# Designing a minibinder for a DUF2521 protein

The target is a DUF2521 domain-containing protein from Bacillaceae.

Target sequence: MNVITTFEDRRRKKQWNFERQVLRKLSLSKIRGYIHMHFPSVFEKHQKLGSSFAEDACIDFAIDAYLLGAEFSRFGYYGETEVLVRRRCQEEYNEQINHLYDQLSGWLFKYEQDDHFFALCESFILFWWEKGFQEGEKRYRMKLN

Starting binder sequence: MSREERRFIKRLERLYIFYTQNGRSLSEIRRGIRAVIRYLRRQPLDDDIVEEVDRFIDSLLRS

The predicted pose of the binder on its target:
């Protein structure tokens, strides 16, 4: 095992431990409740088709947004507003929104444009990003104190 | 392995950790991971993907 591999192994384990800790505060029941409230027409159709795979995909998107917010939360601890912190990860944040929209609309609407549904996807990603940001900021405050 | 493949595997590890923390059974976790793969890759499940998911979950259970 060389030095470069050992450093990357330690960095990966440290990041994994952080993500595991913040995920402990994320509740599956709360995500599921939010999904069904936020996208009721999506899940009304999928439930009739006996499909639960859209719910699992939405859960994965919520986790990804939550962890992105938590990753960048140290800048909030240092005094930056959420808006400024989102600029630091703006490309990945926007990619998550577009990806969620493309996935849900592709399965439901055959990619017909819908500005209202895009706005729902935006608010979904923002909600979980902010939850992760708040939890991550709390953890940095605990570690530095 | 490619950078994209590493990111993809990391997403599946996160989902596994999250579902385990929330008391999902092994069969529920397998179903959820397969569902995410279907959505993210926009392709039907085939035997190679199903086998890959099973090996992935088995490796996590041993560690």
């Amino acid at each position: 095992m060389n030095v470069i591999t050992t450093f990357e192994d330690r960095r990966r384990k440290k990041q994994w431990n952080f993500e595991r800790q913040v995920l402990r505060k994320l509740s599956l029941s709360k995500i599921r409740g939010y999904i069904h409230m936020h996208f009721p027409s999506v899940f009304e159709k999928h439930q009739k088709l006996g499909s639960s795979f859209a719910e699992d995909a939405c859960i994965d998107f919520a986790i990804d947004a939550y962890l992105l917010g938590a990753e960048f939360s140290r800048f909030g601890y240092y005094g930056e507003t959420e808006v400024l912190v989102r600029r630091r990860c703006q490309e990945e944040y926007n990619e998550q929104i577009n990806h969620l929209y493309d996935q849900l609309s592709g399965w439901l609407f055959k990619y017909e444009q819908d500005d209202h549904f895009f706005a729902l996807c935006e608010s979904f990603i923002l909600f979980w990003w902010e939850k992760g940001f708040q939890e991550g900021e709390k953890r940095y405050r605990m570690k530095l104190n | 392995m490619s950078r994209e493949e590493r990111r993809f595997i990391k997403r599946l590890e996160r989902l596994y950790i999250f579902y385990t923390q929330n008391g999902r059974s092994l069969s529920e976790i397998r179903r959820g991971i397969r569902a995410v793969i279907r959505y993210l890759r926009r392709q039907p499940l085939d035997d190679d993907i199903v086998e890959e998911v099973d090996r992935f979950i088995d490796s996590l259970l041993r560690s």

All structures and substitution effects described here come from computational prediction, not measurement.

## 1. What does Arg11→Tyr do in the binder's first helix?

It is predicted to destabilize the complex greatly. In the parent, here the starting design, Arg11 forms salt bridges with the target's Asp60 and Asp64. Tyrosine has no positive charge to offer this acidic pair, which probably explains the loss, although the variant cannot be placed reliably on the target. The parent is kept.

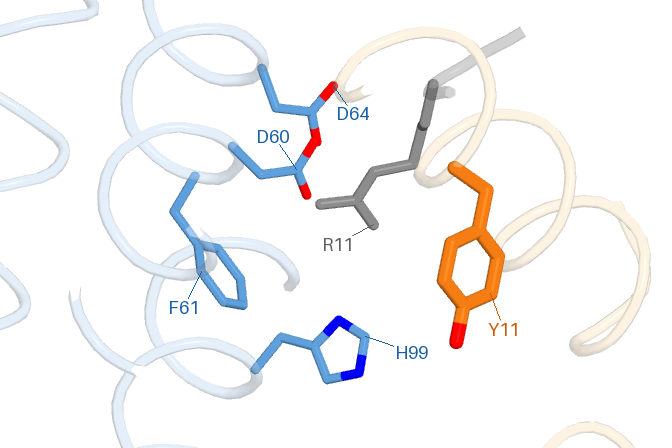
Arg11→Tyr overlaid on the parent's pose near target Asp60 and Asp64, with the old side chain gray, the new one orange and target residues blue. In every panel, a dashed line is a polar contact in that particular model; a bond that most other predictions lack is treated as absent in the text.

## 2. How does Arg42→Asn fare?

It is predicted to be tolerated, with essentially no change. Arg42, in a loop after the binder's second helix, hydrogen-bonds to the backbone of target Asp102 and rests against Gln103. The shorter asparagine makes no lasting contact, and binder Tyr39 loses touch with target Phe53 and Ala54. Arg42's contacts therefore seem dispensable, but the parent stays.

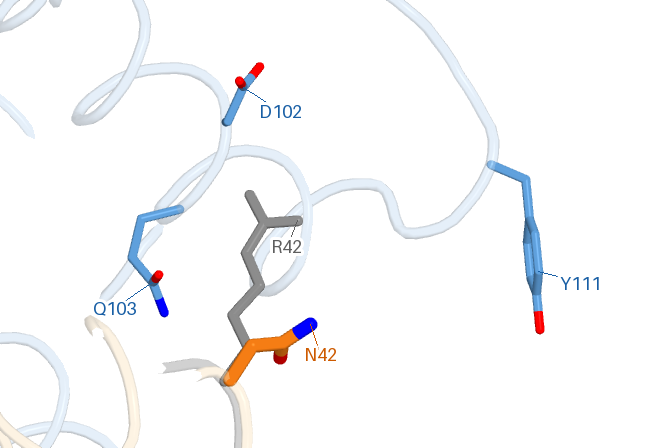
Arg42→Asn beside target Asp102, Gln103 and Tyr111.

## 3. What happens with Arg11→Tyr/Arg42→Tyr?

Predicted binding is far weaker, and the pair is dropped. The binding geometry becomes uncertain. Tyr11 is already very damaging alone, so the missing charge opposite target Asp60 and Asp64 could account for this result, leaving the effect of Tyr42 unclear.

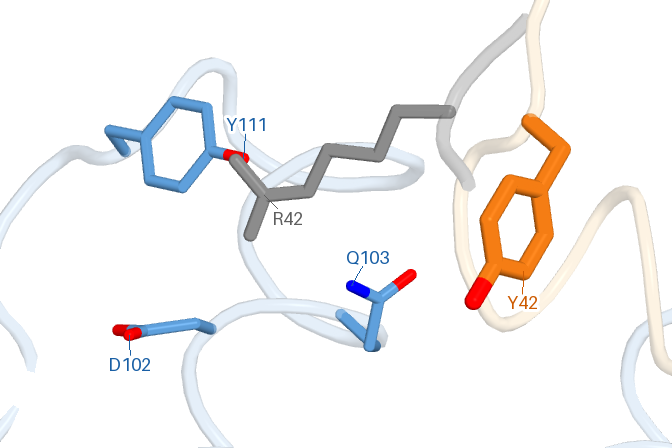
Arg42→Tyr overlaid on the parent's pose near target Asp102 and Gln103.

## 4. What is the effect of Phe18→Ile/Ala35→Tyr?

This pair is computed to be highly unfavorable and is discarded. Phe18, on the binder's first helix, lies against a largely hydrophobic patch of target Leu26, Ser27, Leu28, Ile31, Ile59 and Ile63. Ala35, on the second helix, sits against target Phe53 and Asp56. Isoleucine may underfill the first site and tyrosine may crowd the second, but no dependable structure distinguishes these possibilities.

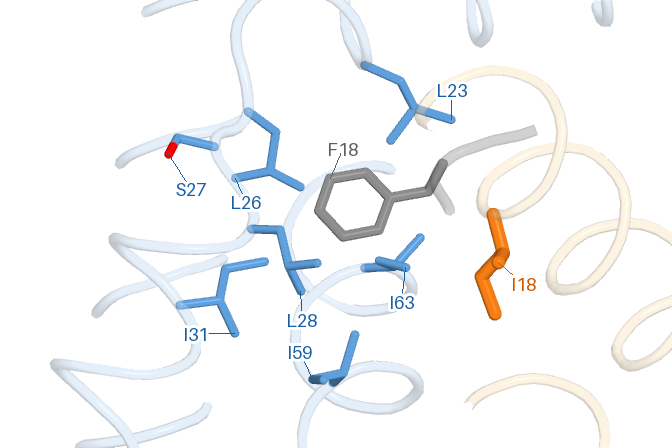
Phe18→Ile overlaid on the parent's pose among target Leu26, Leu28, Ile31, Ile59 and Ile63.

## 5. How does the complex respond to Leu15→Ile/Leu40→Gln?

These substitutions are expected to hurt, so the parent remains. Binder Leu15 only grazes target Ile59 and Ile63, while Leu40 leans on target Phe61. A β-branched residue could disturb the first helix, or glutamine could weaken a nonpolar contact from the second. With the variant's placement unclear, neither can be singled out.

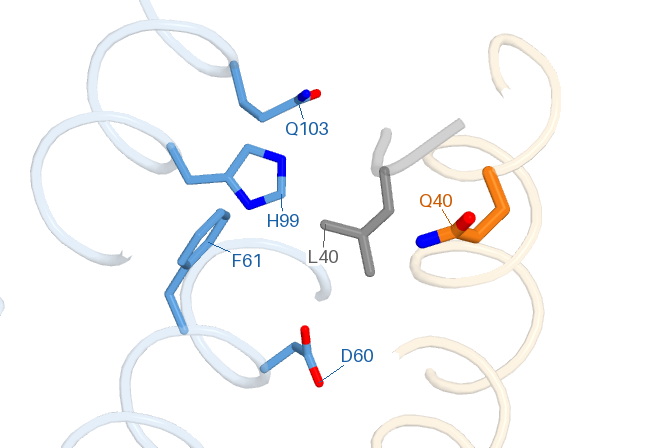
Leu40→Gln overlaid on the parent's pose near target Phe61 and Gln103.

## 6. What comes of Ile17→Thr/Phe18→Tyr/Tyr19→Phe?

The trio is predicted to be severely damaging and is set aside. In the parent's first helix, Ile17 contacts target Trp16 and Arg20, while Tyr19 contacts target Leu28 and Ile59 and hydrogen-bonds to Asp56. The substitutions make position 17 more polar, bring a hydroxyl to the hydrophobic patch around binder Phe18 and remove Tyr19's hydrogen-bonding group. Any of these might contribute, and no reliable arrangement emerges.

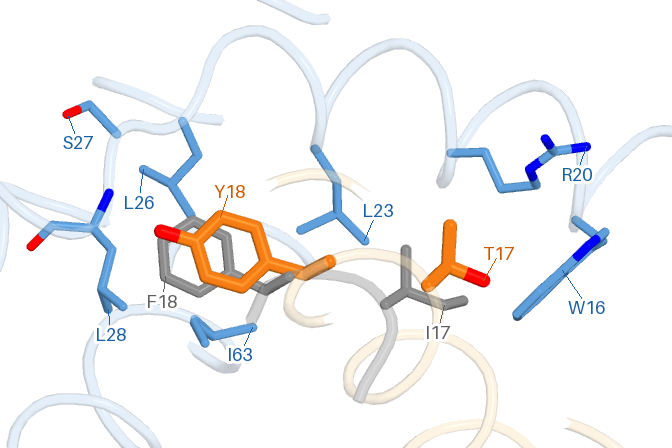
Ile17→Thr/Phe18→Tyr with target Trp16, Arg20, Leu26, Leu28 and Ile63.

## 7. Where does Lys10→Glu/Ala35→Arg/Arg38→Glu lead?

Predicted binding is weaker, and the parent is retained. Binder Lys10 forms a salt bridge with target Glu19, so glutamate would replace attraction with likely repulsion. On the second helix, Ala35 and Arg38 both touch target Phe53, and a long arginine may fit poorly where alanine sat. These are inferences from the parent, since the variant's position is unresolved.

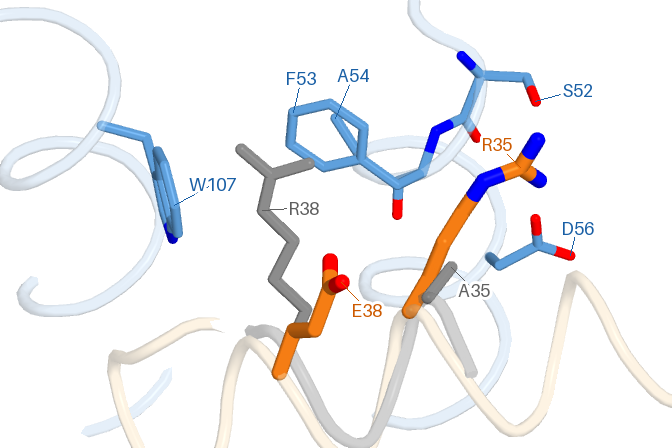
Ala35→Arg/Arg38→Glu overlaid on the parent's pose near target Phe53 and Asp56.

## 8. What does Phe18→Met/Arg38→Phe/Leu40→Asp do?

It is predicted to destabilize the complex and is not kept. Methionine lacks the broad ring that binder Phe18 presents to the target's leucines and isoleucines. Phe38 adds a ring near target Phe53, and Asp40 brings negative charge near target Phe61 and the acidic Asp60. The predicted structure is too uncertain to show which matters.

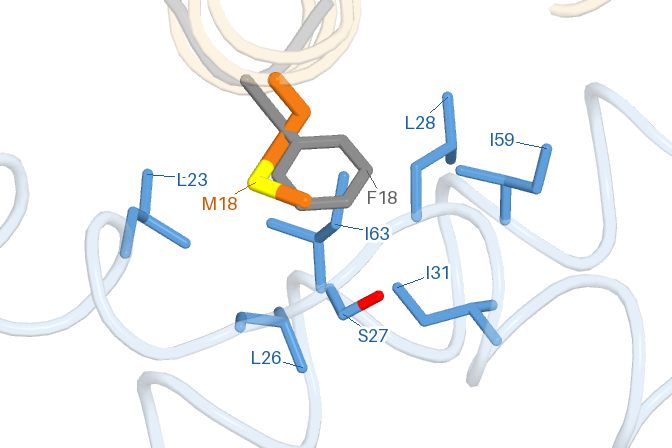
Phe18→Met with target Leu26, Leu28, Ile31, Ile59 and Ile63.

## 9. How does Ala35→Ser/Arg38→Asn compare with the parent?

The pair is computed to be about neutral, so the parent stands. Binder Ser35 keeps alanine's contacts with target Phe53 and Asp56 and adds a hydrogen bond to Asp56, while Asn38 only brushes Phe53. Elsewhere, binder Tyr39 gains target Leu104 and binder Arg42 leaves target Gln103. Gains and losses may cancel, but a small polar residue appears to fit at position 35.

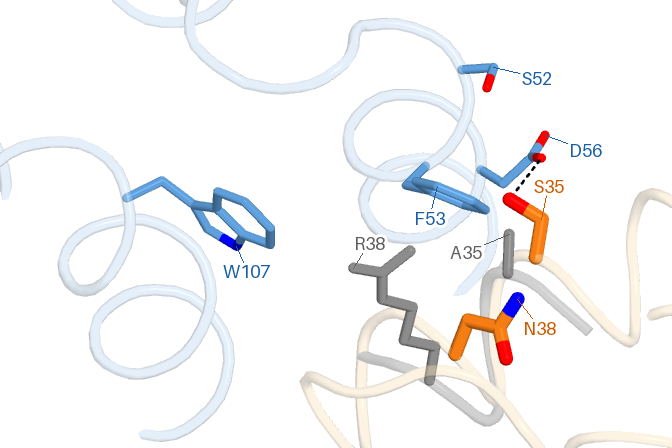
Ala35→Ser/Arg38→Asn beside target Phe53 and Asp56.

## 10. What follows from Leu15→Trp/Arg42→Met?

The combination is expected to hurt badly and is rejected. It yields no trustworthy binding geometry. Methionine gives up Arg42's hydrogen bond to target Asp102, but so does the tolerated asparagine. Suspicion thus falls on binder Trp15, which may be too large beside target Ile59 and Ile63, though it is never tested alone.

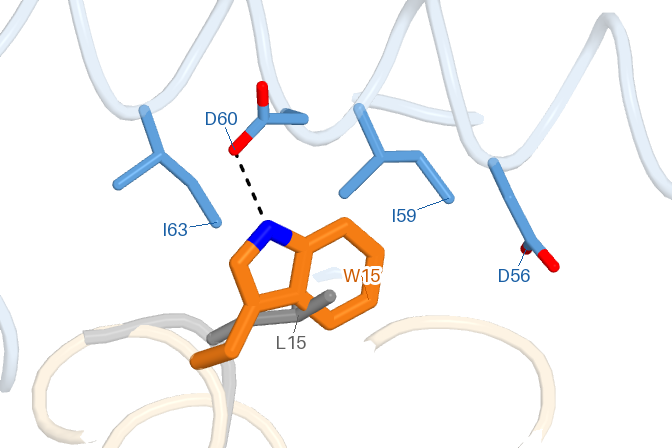
Leu15→Trp near target Asp56, Ile59, Asp60 and Ile63.

## 11. What is the result of Phe18→Tyr/Arg42→Tyr?

This pair is computed to be unfavorable, leaving the parent in place. Tyrosine preserves the ring at binder position 18, but its hydroxyl may lack a partner among target Leu26, Leu28, Ile31 and Ile63. The variant's placement is doubtful, and Tyr42, replacing the arginine beside target Asp102, may share responsibility.

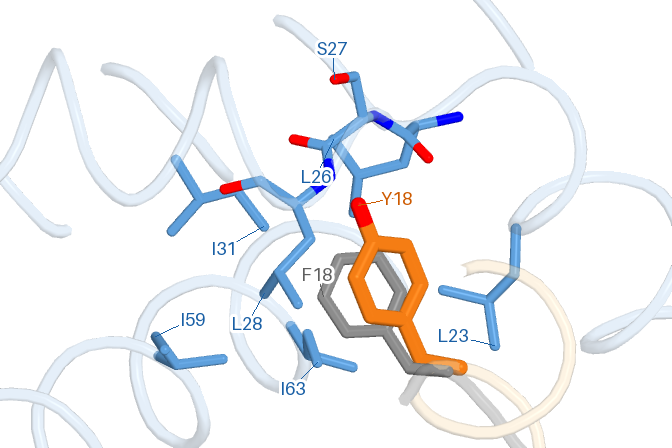
Phe18→Tyr among target Leu26, Leu28, Ile31 and Ile63.

## 12. How does Glu13→Arg/Ile17→Val fare?

It is predicted to stabilize the complex and becomes the new parent. Glu13, on the binder's first helix, has no stable target contact, whereas Arg13 lies against target Trp16. Arginine suits an aromatic face because it can offer both stacking and cation–π attraction. The smaller Val17 retains target Trp16 but loses Arg20. On the second helix, Tyr39 gains target Leu104 and Arg38 loses target Phe53. The new arginine contact is a plausible source of the gain, but it is not isolated.

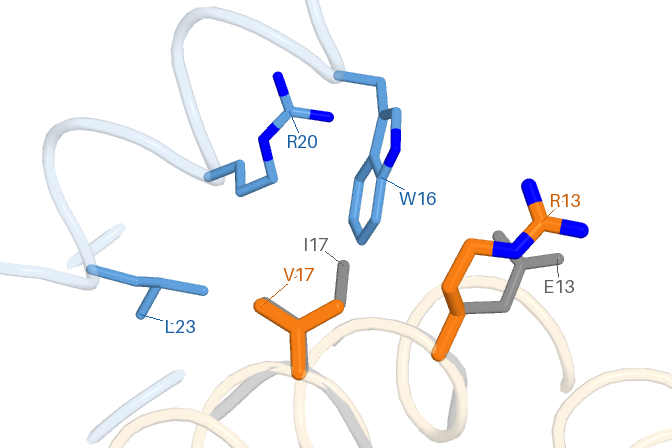
Glu13→Arg/Ile17→Val beside target Trp16 and Arg20.

## 13. What does Arg24→Tyr/Arg41→Gln do?

Predicted binding is weaker, so the trial 12 design remains the parent. Tyr24, in the binder's first loop, keeps arginine's contact with target Leu28 and removes a positive charge near target Arg32. Position 41 makes no consistent contact either way. However, binder Tyr19 loses its contact with target Leu28 and its hydrogen bond to Asp56, and binder Ala35 also loses Asp56. These losses may outweigh both the relieved repulsion and a new contact between binder Leu15 and target Asp60.

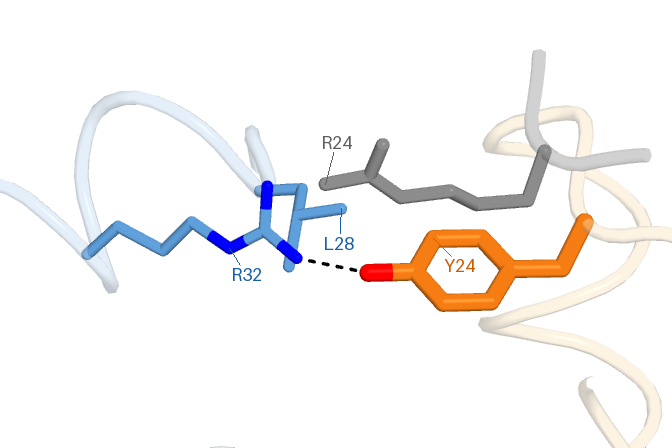
Arg24→Tyr with target Leu28 and Arg32.

## 14. What happens with Gln21→Leu/Tyr39→Met?

Together they are predicted to be advantageous, and both are carried forward. Leu21, late in the binder's first helix, gives up glutamine's hydrogen bonds to the backbone of target Arg20 and Arg24 but still contacts Leu23 and Arg24. Met39, on the second helix, keeps tyrosine's packing against target Phe53, Ala54, Ala57, Gln103, Leu104 and Trp107, without its hydrogen bonds to Gln103 and Trp107.

Binder Phe18 also loses target Ser27, and binder Leu40 loses target Phe61. Lost contacts cannot explain a gain, but nonpolar side chains may fit these sites better and shed water more easily.

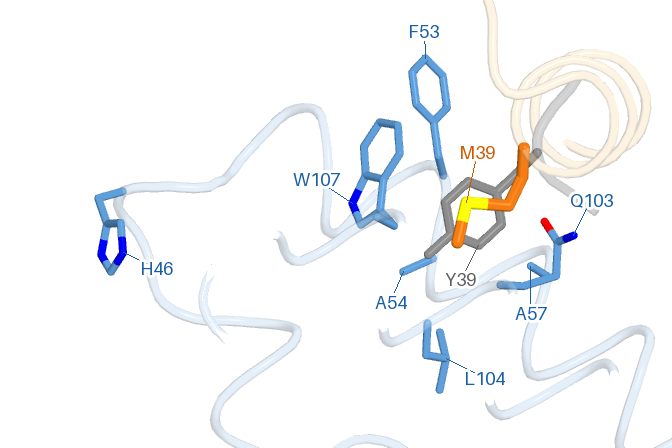
Tyr39→Met among target Phe53, Ala54, Ala57, Gln103, Leu104 and Trp107.

## 15. What is the effect of Arg11→Lys/Arg42→Lys?

This pair is expected to hurt, and the parent keeps both arginines. Binder Lys11 forms salt bridges with target Asp60 and Asp64, where this parent's Arg11 reaches only Asp60. Lys42 loses the hydrogen bond to target Asp102 and just skims Gln103, while binder Tyr19 loses target Ile59. The contacts do not clearly explain the decline, but preserving charge is evidently not enough.

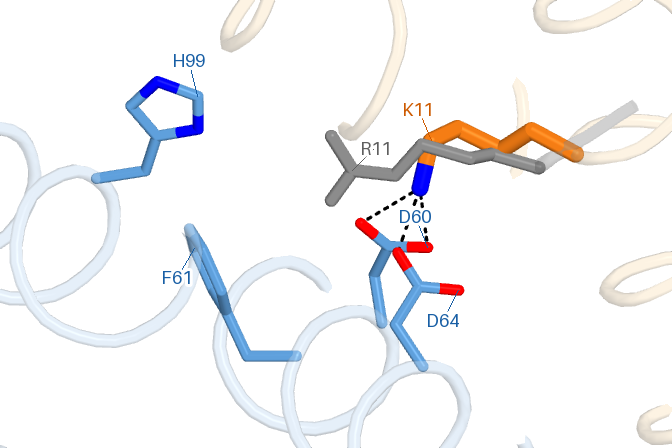
Arg11→Lys near target Asp60 and Asp64.

## 16. How does the complex respond to Arg38→Val?

This single substitution is predicted to stabilize it greatly, giving a new parent. Both side chains touch target Phe53 from the binder's second helix. Binder Leu40 regains target Phe61, while binder Arg42 loses its hydrogen bond to target Asp102. A compact hydrophobic group probably suits the exposed ring better than a long, flexible, charged one. The lack of gain with polar Asn38 in trial 9 fits this reading, though the contacts alone do not explain so large an effect.

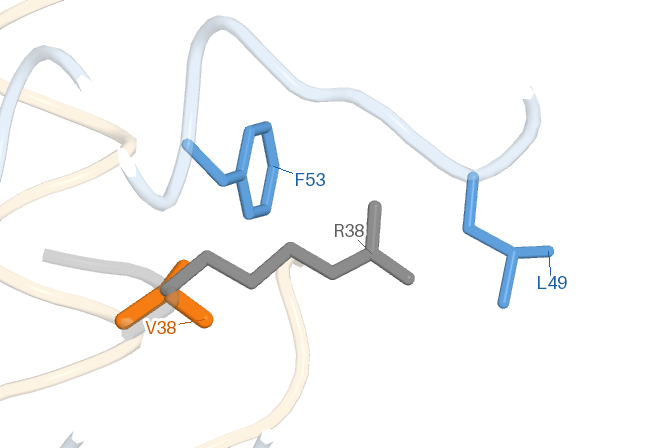
Arg38→Val with target Leu49 and Phe53.

## 17. What comes of Gly32→Ala/Leu40→Lys/Glu51→Arg?

The trio is computed to be favorable and is adopted. Like glycine, binder Ala32 only grazes target Asp56, but it may steady the second helix. Lys40 gives up leucine's packing against target Phe61 and Gln103, merely brushing the latter. Position 51, on the third helix, has no lasting target contact before or after. Added positive charge might complement the target's acidic residues.

Binder Leu21 and Met39 gain contacts with target Arg20 and Ala54, respectively, and binder Arg31 approaches the like-charged target Arg32. Binder Val17, Phe18 and Tyr19 lose target Trp16, Ile59 and the Asp56 hydrogen bond, respectively. This mixed picture credits no single substitution.

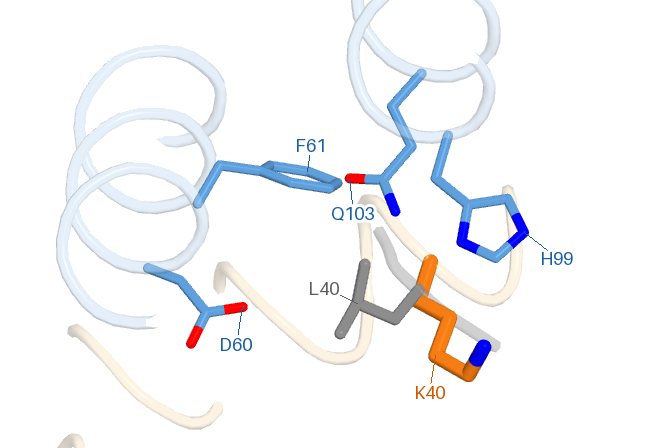
Leu40→Lys near target Asp60, Phe61 and Gln103.

## What does this target want from a binder?

The trial 17 design is the best overall, with a confidently modelled interface and far stronger predicted binding than the start. It carries Glu13→Arg/Ile17→Val/Gln21→Leu/Gly32→Ala/Arg38→Val/Tyr39→Met/Leu40→Lys/Glu51→Arg.

Final binder sequence: MSREERRFIKRLRRLYVFYTLNGRSLSEIRRAIRAVIVMKRRQPLDDDIVREVDRFIDSLLRS

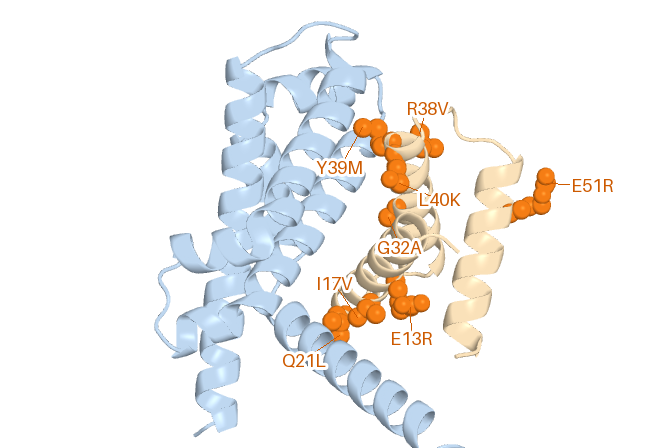
The final complex, with the target pale blue, the binder pale orange and side chains that differ from the start as orange spheres.

On the binder's first helix, the predictions favor positive charge facing the target's acids: Arg11 for Asp60 and Asp64, and the untested Arg14 for Glu19 and Asp64. Binder Arg13 lies on target Trp16. Phe18 covers the hydrophobic patch around target Leu26, Leu28, Ile31 and Ile63, flanked by binder Tyr19 and Leu21. Every variant replacing Phe18 fares worse, though each carries other substitutions.

On the second helix, they favor a small residue at 35, a compact hydrophobic valine at 38 against target Phe53, and methionine at 39 between target Phe53 and Trp107. Valine is the clearest individual gain, whereas the contacts of binder Leu40 and Arg42 appear optional.

The predictions argue most directly against tyrosine at binder position 11. Combined substitutions also counsel caution over bulk at 15 or 35, negative charge at 10, and replacing Phe18. Hydrogen bonds need not all be preserved, since several predicted improvements give them up while retaining nonpolar packing.